# Fitting a nanobody to a winged helix domain

Burying a greasy surface is favorable, but stripping water from a charge is costly. This largely helical site, on a winged helix DNA-binding domain-containing protein, poses both problems at once: its hydrophobic side chains lie among arginines and glutamates.

Target: MKNPIENLNKIFDSRIRLGIMSAVMVNEGLNFNELKELIEVTDGNLASHLKTLEENEFIKVKKGFIGRKTNTTYSITKTGEKAFRTHLEALEQMIRKLG

Starting nanobody: EVQLVESGGGQVETGGSLRLSCQASGSTFSILLMAWFRQRPGKEREFVATIISVINITTYGSSVKGRFTISRDNAKSTVYLQMNSLKPEDTAVYYCYALTTSSNSWGQGTQVTVSS

Computed backbone of the complex, before any changes:
């Protein structure tokens, strides 16, 4: 691999999506409100970013209940974990070349 | 292989501040993300904060947001947790964590005790 830019993933060109991946990488299952609190953004865009990650199979959605209330949780997939690591490796290689 | 050593724990009064340090050694170029977790008495270990090492994107647990700040040294070997406005509920063993290219690593933990 000669150019780490070629290993950057367009799905991770968003600060919000990187934040979501960071959170789900280290936490086992998070609901929408937990993610909203963890990621300091307006909630108008959080749902769209989660949908993008789900469509790319980087996160999965599990529907269940807390008591009688529905609860949707988001967790990282093996595909998402691999993609996230690869992207971060590319960023690290780019930064080491600049420093 | 990455080794992590936490320091800076201790006893402090409610409302006080402490700064935790986590020094990484070994193959530190393999570190992609660093984090702090804590384990309060009688509770499961819980997430406190993360930082993506190379671009300083940070994420915080809801109970510490606005009070705690994760940061890193420009040399990339040390990560800090600045803890302000401490409460008795923040009493815990704090653990440093590193996600590497192939695995993850944990420190041995440092005790923080917040007295009334």
């Amino acid at each position: 691999m000669k150019n780490p830019i070629e290993n950057l993933n367009k799905i991770f060109d968003s600060r919000i999506r990187l934040g979501i991946m960071s959170a789900v990488m280290v936490n086992e299952g998070l609901n929408f409100n937990e993610l909203k609190e963890l990621i300091e953004v307006t909630d108008g865009n959080l749902a769209s970013h989660l949908k993008t990650l789900e469509e790319n199979e980087f996160i999965k959605v599990k529907k269940g209940f807390i008591g009688r209330k529905t609860n949707t949780t988001y967790s990282i997939t093996k595909t998402g974990e691999k993609a996230f690591r690869t992207h971060l490796e590319a960023l690290e290689q780019m930064i080491r070349k600049l420093g | 292989e990455v080794q992590l050593v936490e320091s800076g724990g201790g006893q402090v009064e409610t409302g006080g501040s402490l700064r935790l340090s986590c020094q990484a050694s070994g193959s530190t170029f393999s570190i992609l993300l660093m984090a702090w977790f804590r384990q309060r008495p009688g509770k499961e270990r819980e997430f406190v904060a993360t930082i993506i090492s190379v671009i300083n994107i940070t994420t915080y647990g809801s109970s510490v947001k606005g009070r705690f700040t994760i940061s890193r040294d420009n040399a990339k070997s040390t990560v800090y947790l600045q803890m302000n406005s401490l409460k008795p509920e923040d009493t815990a063993v704090y653990y440093c964590y590193a996600l590497t290219t192939s695995s993850n690593s944990w420190g041995q933990g440092t005790q923080v005790t917040v007295s009334s």

The structures are computed, and each effect on binding comes from a calculated score rather than an experiment. Numbering runs sequentially along each chain, without an antibody scheme. Substitutions are always in the binder, and each mutant is compared with the parent sequence, the best design so far, which changes only where stated.

## Mutant 1

In CDR2, Ile52 touches target Leu88, and Val54 touches target Leu91, Glu92 and Ile95. What follows from Ile52 to Asn with Val54 to Leu?

Prediction: The modelled interface deteriorates, and no reliable pose emerges. A polar amide may suit the leucine poorly, or Leu54 may crowd its neighbors.

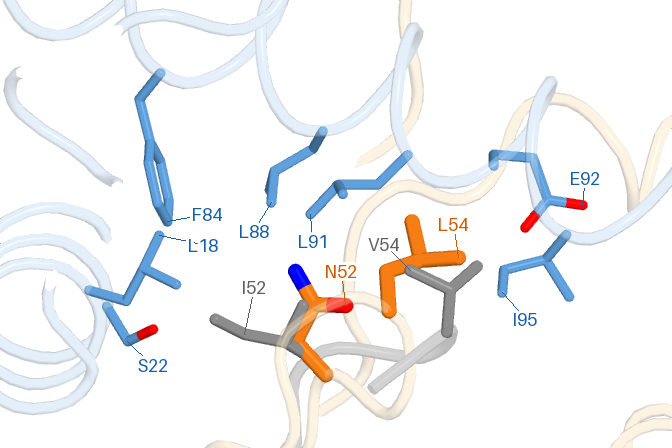
Ile52 to Asn and Val54 to Leu, overlaid on the parent's pose near Leu88, Leu91 and Ile95, with old side chains gray, new ones orange and target residues blue. Only one of the repeated predictions is pictured each time, with dashes for its possible hydrogen bonds; only those that persist from model to model count as bonds in the text.

## Mutant 2

CDR2's Thr50 rests on target Val26, while CDR3's Thr100 hydrogen-bonds through its backbone to target Arg85. How does Thr50 to Met with Thr100 to Arg fare?

Prediction: Binding is less likely, by the model, and the pose is uncertain. Methionine's length or repulsion between the arginines could be responsible.

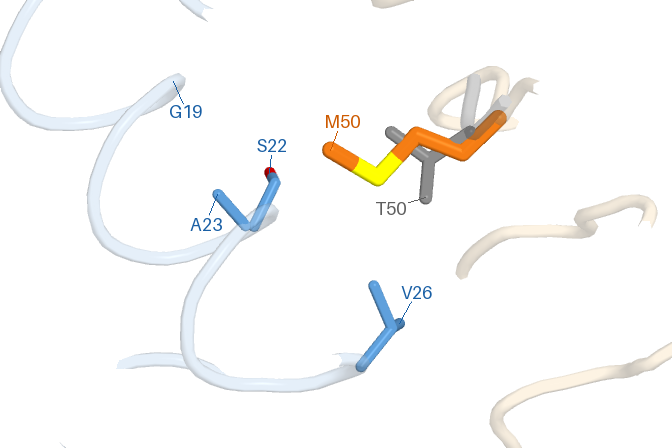
Thr50 to Met beside target Ser22 and Val26.

## Mutant 3

Leu33 in CDR1 contacts target Ser22, and Thr59 in CDR2 contacts target Leu38. What do Leu33 to Ile and Thr59 to Val do?

Prediction: The score is essentially unchanged. Ile33 adds target Leu88 and Val59 adds target Gly19 and Ile39, but binder Thr50 leaves Val26, perhaps offsetting the gains.

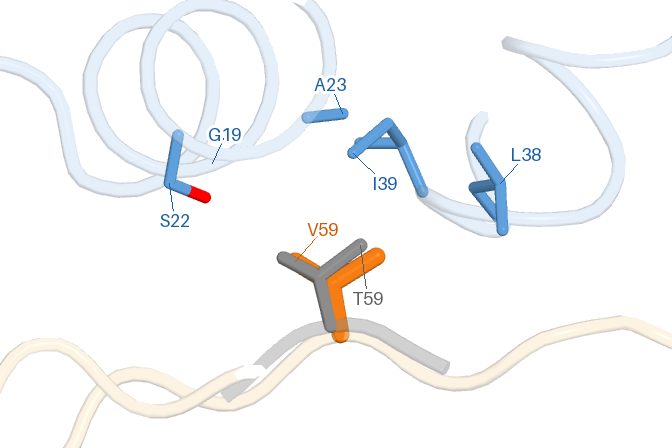
Thr59 to Val near target Gly19, Leu38 and Ile39.

## Mutant 4

Thr100 bonds to target Arg85, which its CDR3 neighbor Ser102 only grazes. What about Thr100 to Ser with Ser102 to Trp?

Prediction: The predicted effect is neutral. The binder adopts a different pose, with Trp102 against target Arg15 and Ser100 lacking a steady partner, so similar scores can conceal different interfaces.

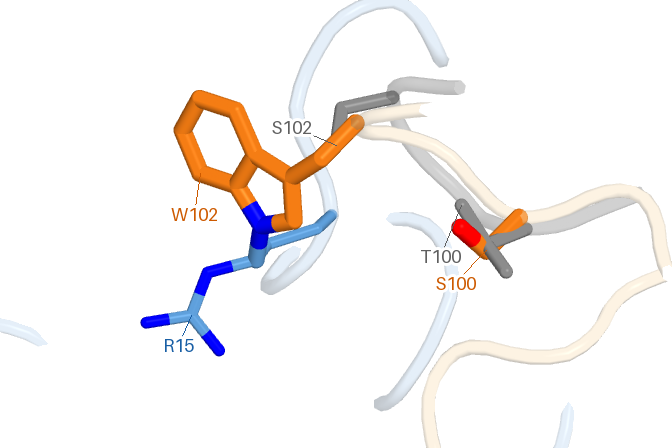
Thr100 to Ser and Ser102 to Trp with target Arg15, the parent overlaid on the mutant's pose.

## Mutant 5

Val54 meets target Leu91, Glu92 and Ile95, and CDR3's Ser103 brushes target Arg85. How do Val54 to Leu and Ser103 to Ile compare with the parent sequence?

Prediction: The mutant is inferior by the score and has no dependable pose. Leu54 also appears in mutant 1, suggesting limited room, although it is never tested alone.

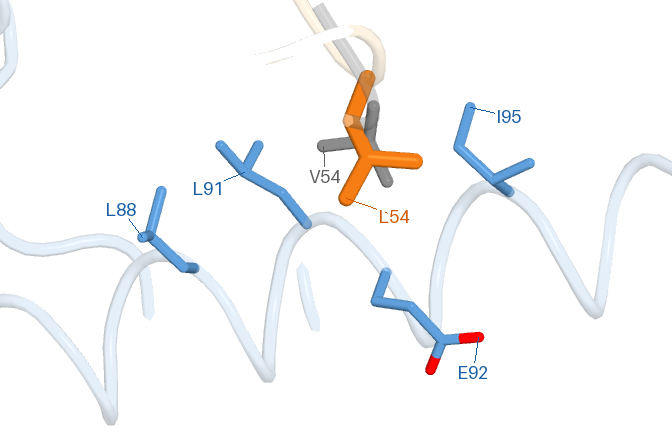
Val54 to Leu among target Leu91, Glu92 and Ile95.

## Mutant 6

CDR1's Leu32 lies against target Arg85, Leu88 and Glu89, while Ser103 skims Arg85. What is the effect of Leu32 to Trp with Ser103 to Thr?

Prediction: The pair is expected to hurt, and the model settles on no clear pose. The bulky indole may not fit against the helix, though Thr103 could contribute.

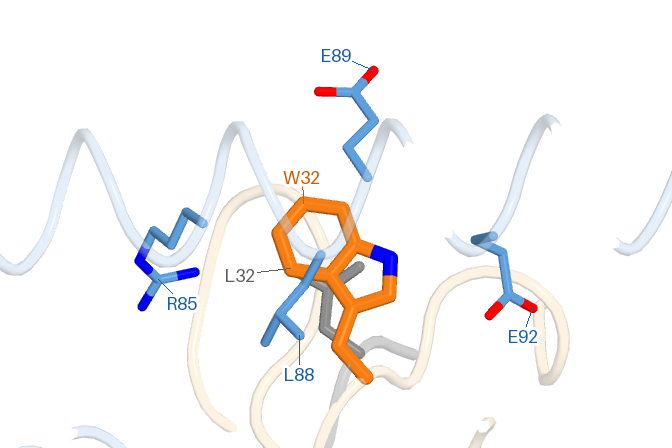
Leu32 to Trp facing target Arg85, Leu88 and Glu89.

## Mutant 7

Leu99 in CDR3 contacts target Met25 and Arg85. What happens with Leu99 to Thr?

Prediction: The predicted effect is negative, with no trustworthy pose. Shorter and more polar, threonine probably cannot cover the same surface.

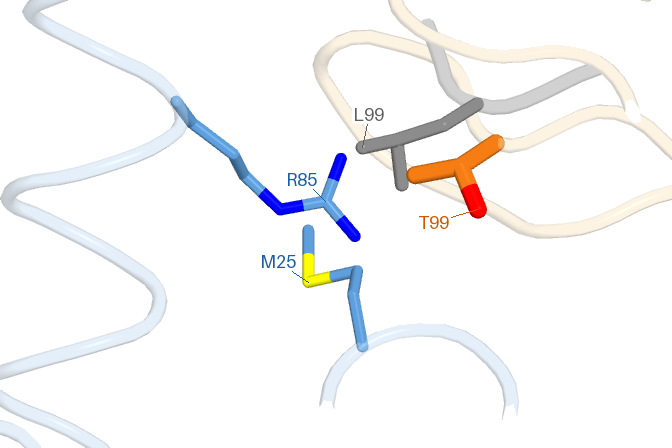
Leu99 to Thr beside target Met25 and Arg85.

## Mutant 8

Leu33 sits against target Ser22, while CDR3's Asn104 has no steady partner. What comes of Leu33 to Gln with Asn104 to Lys?

Prediction: The modelled interface improves greatly, and this becomes the parent sequence. Gln33 hydrogen-bonds to Ser22's side chain and backbone, plausibly satisfying groups that leucine cannot. Lys104 lightly touches target Glu81 and Arg85. Elsewhere, binder Ile52 reaches Phe84, and binder Thr101 gains a backbone bond to Arg85. The two substitutions' shares are unresolved.

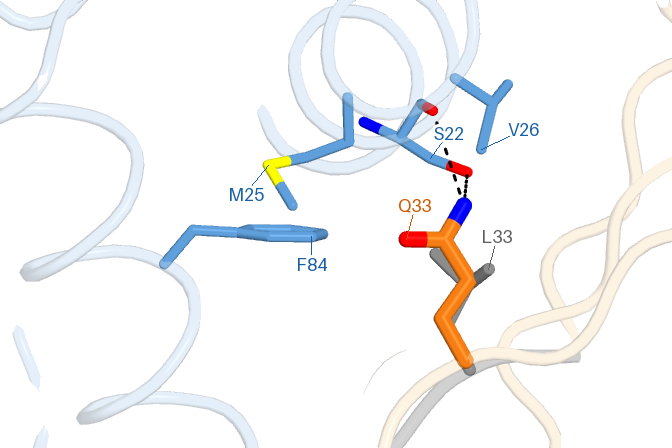
Leu33 to Gln near target Ser22, Met25 and Val26.

## Mutant 9

Lys104 makes only glancing contact with target Glu81 and Arg85. What does Lys104 to Ala do?

Prediction: It is expected to hurt. Alanine has no steady contact, so lysine evidently contributes, perhaps through attraction to Glu81, which needs no tight packing.

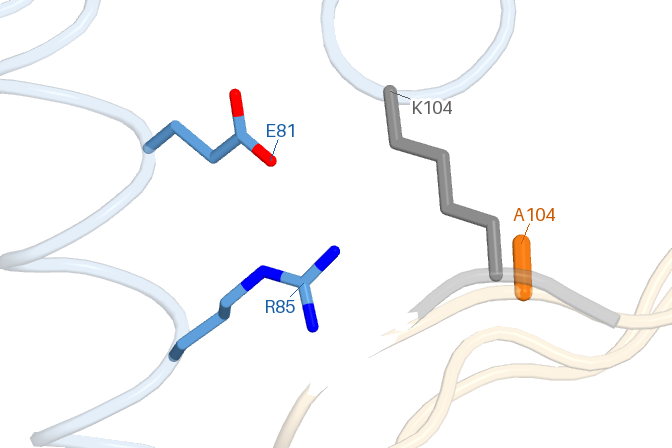
Lys104 to Ala near target Glu81 and Arg85.

## Mutant 10

CDR2's Ser53 grazes target Glu92, and Ser102 grazes target Arg85. How does Ser53 to Thr with Ser102 to Ala fare?

Prediction: The mutant is superior by the score and becomes the parent sequence. Thr53 has no steady contact and Ala102 still only brushes Arg85, so their own contacts explain little. The loops may settle differently: binder Ile52 gains Leu18, Leu99 gains Phe84, and Lys104 forms a salt bridge with Glu81.

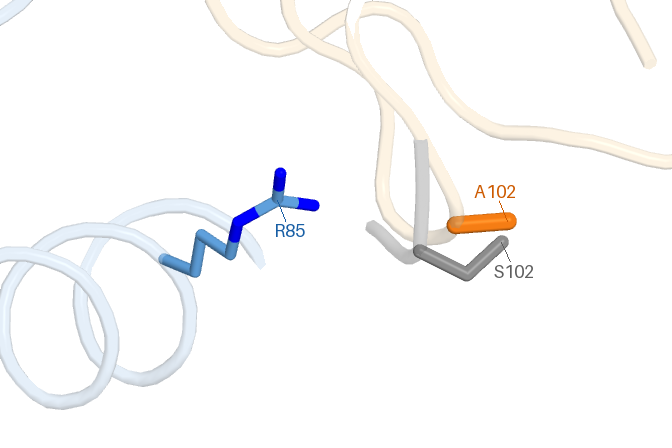
Ser102 to Ala beside target Arg85.

## Mutant 11

Tyr97 in CDR3 leans on target Val26. What is the effect of Tyr97 to Trp?

Prediction: The model finds binding more likely, and Trp97 joins the parent sequence. Its larger ring covers target Met25 as well as Val26, probably burying more hydrophobic surface. Binder Ser30 also comes against target Glu92.

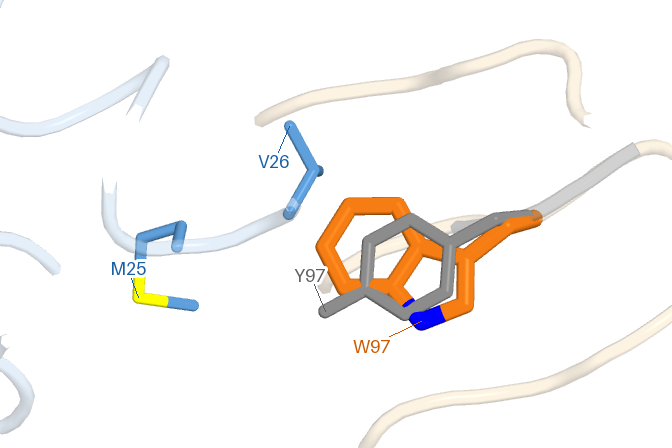
Tyr97 to Trp at target Met25 and Val26.

## Mutant 12

Leu99 now touches target Met25, Phe84 and Arg85. What follows from Leu99 to Lys?

Prediction: The modelled interface deteriorates sharply. Lys99 forms a salt bridge with target Glu81 but sits near positively charged Arg85 and gives up leucine's packing. Binder Trp97 loses Met25 and Ser30 loses Glu92, while Gln33 gains a bond to Ser22. Repulsion and lost hydrophobic cover apparently outweigh the gains.

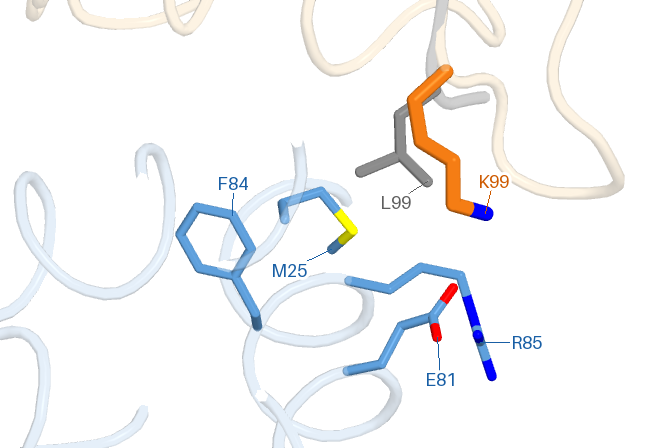
Leu99 to Lys among target Met25, Glu81, Phe84 and Arg85.

## Mutant 13

CDR2's Ile57 contacts target Arg15 and Leu18, and Trp97 covers target Met25 and Val26. What about Ile57 to Glu with Trp97 to Tyr?

Prediction: The predicted effect is negative. Glu57 forms a salt bridge with Arg15 but leaves Leu18, Tyr97 keeps only Val26, and binder Ile55 loses Leu91. Given mutant 11, the smaller ring at 97 probably explains at least part of the decline.

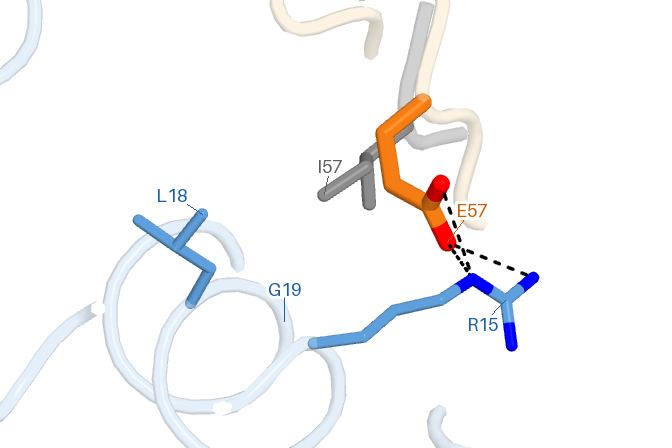
Ile57 to Glu near target Arg15 and Leu18.

## Mutant 14

Leu99 spans target Met25, Phe84 and Arg85. How does Leu99 to Pro fare?

Prediction: By the model, binding is less likely. Proline retains only Met25, binder Thr100 loses its backbone bond to Arg85, and Thr101 leaves target Glu89. The short, rigid ring may both reduce packing and reshape CDR3.

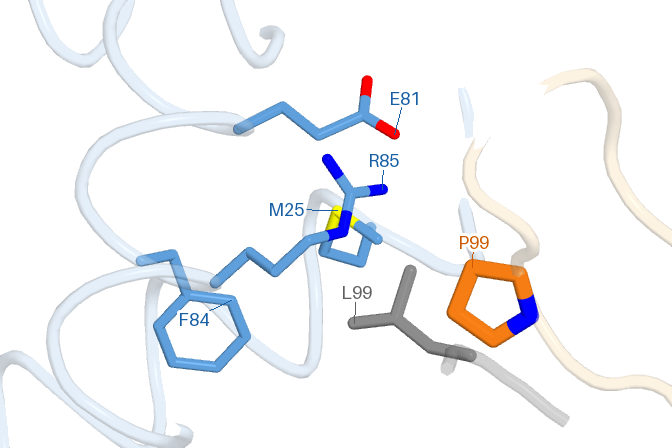
Leu99 to Pro beside target Met25, Phe84 and Arg85.

## Mutant 15

Leu99 touches target Met25, Phe84 and Arg85, and Ser103 brushes Arg85. What do Leu99 to Tyr and Ser103 to Arg do together?

Prediction: The score stays about level. Tyr99 contacts Met25 and hydrogen-bonds to target Glu81 and Arg85, while Arg103 has no steady partner. The new bonds may be offset as position 99 leaves Phe84, Trp97 leaves Met25, and Thr100 loses its backbone bond.

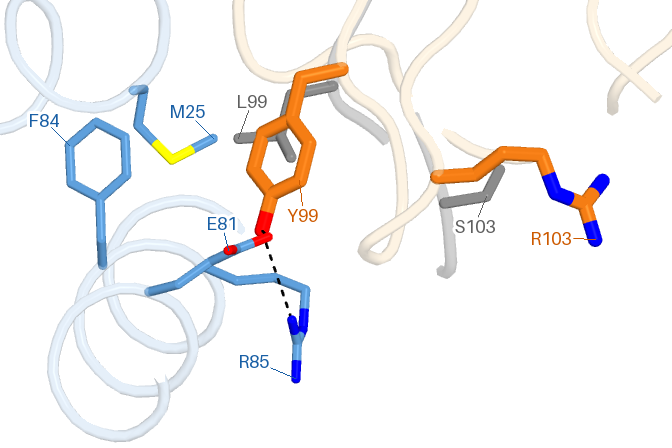
Leu99 to Tyr and Ser103 to Arg near target Met25, Glu81 and Arg85.

## Mutant 16

Ile55 in CDR2 rests on target Leu91. What happens with Ile55 to Val?

Prediction: Little change is expected. Valine only skims target Arg15 and Leu91, suggesting that close packing here contributes little.

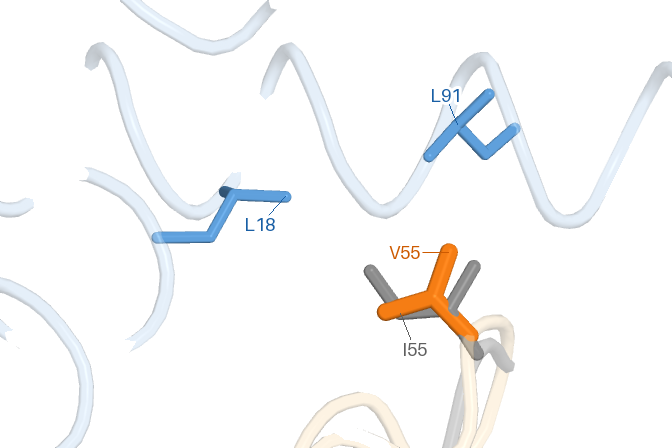
Ile55 to Val near target Leu18 and Leu91.

## Mutant 17

Ile57 lies on target Arg15 and Leu18, and Trp97 on target Met25 and Val26. What comes of Ile57 to Thr with Trp97 to Tyr?

Prediction: The mutant is far inferior by the score. Thr57 has no steady contact, Tyr97 misses Met25, and binder Ser30 loses Glu92. Mutant 13 shares Tyr97 but declines less, suggesting that glutamate's hold on Arg15 is worth more than threonine offers.

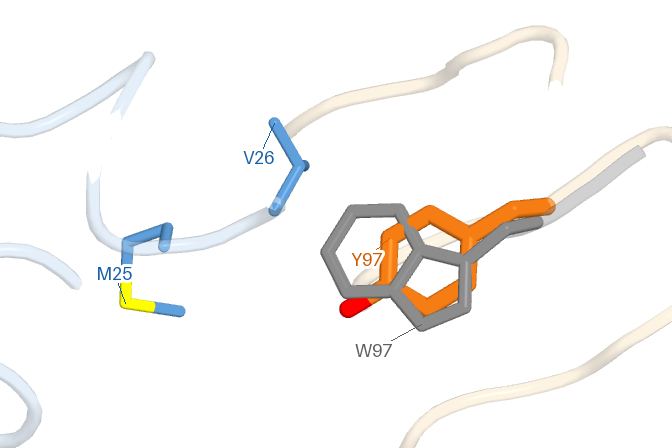
Trp97 to Tyr at target Met25 and Val26.

## What this target wants

The best design is mutant 11, carrying Gln33, Thr53, Trp97, Ala102 and Lys104. It scores far above the start, with a confidently predicted interface.

Final nanobody: EVQLVESGGGQVETGGSLRLSCQASGSTFSILQMAWFRQRPGKEREFVATIITVINITTYGSSVKGRFTISRDNAKSTVYLQMNSLKPEDTAVYYCWALTTASKSWGQGTQVTVSS

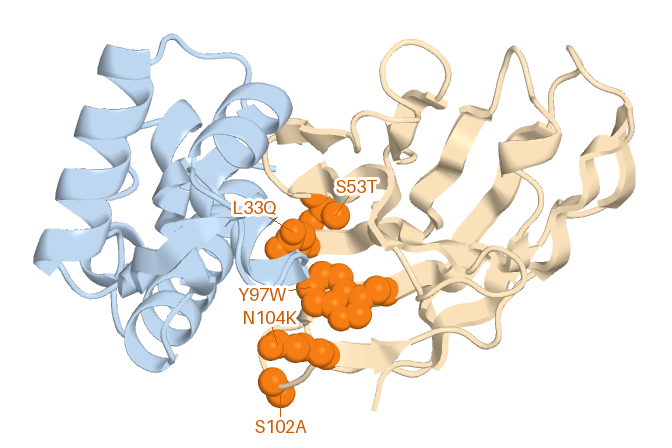
The final complex, with target pale blue, binder pale orange and substituted side chains as orange spheres.

The predictions favor hydrophobic cover of target Met25, Val26 and Phe84 by binder Trp97 and Leu99, supported by framework Phe37 and Phe47 on Val26. In CDR2, they favor keeping Ile52, Val54 and Ile57 against the surface formed by target Leu18, Leu88, Leu91 and Ile95.

Favored polar groups have specific partners: binder Gln33 with target Ser22, Lys104 with Glu81, and the Thr100 backbone with Arg85. Ala102 and Thr53 appear helpful as a pair, for unclear reasons.

The predictions disfavor threonine, proline or lysine at 99 and, less certainly because the substitutions come in pairs, extra bulk at 32 or 54 and polar residues at 52 or 57. Neither salt bridge gained in place of hydrophobic packing yields a better modelled design.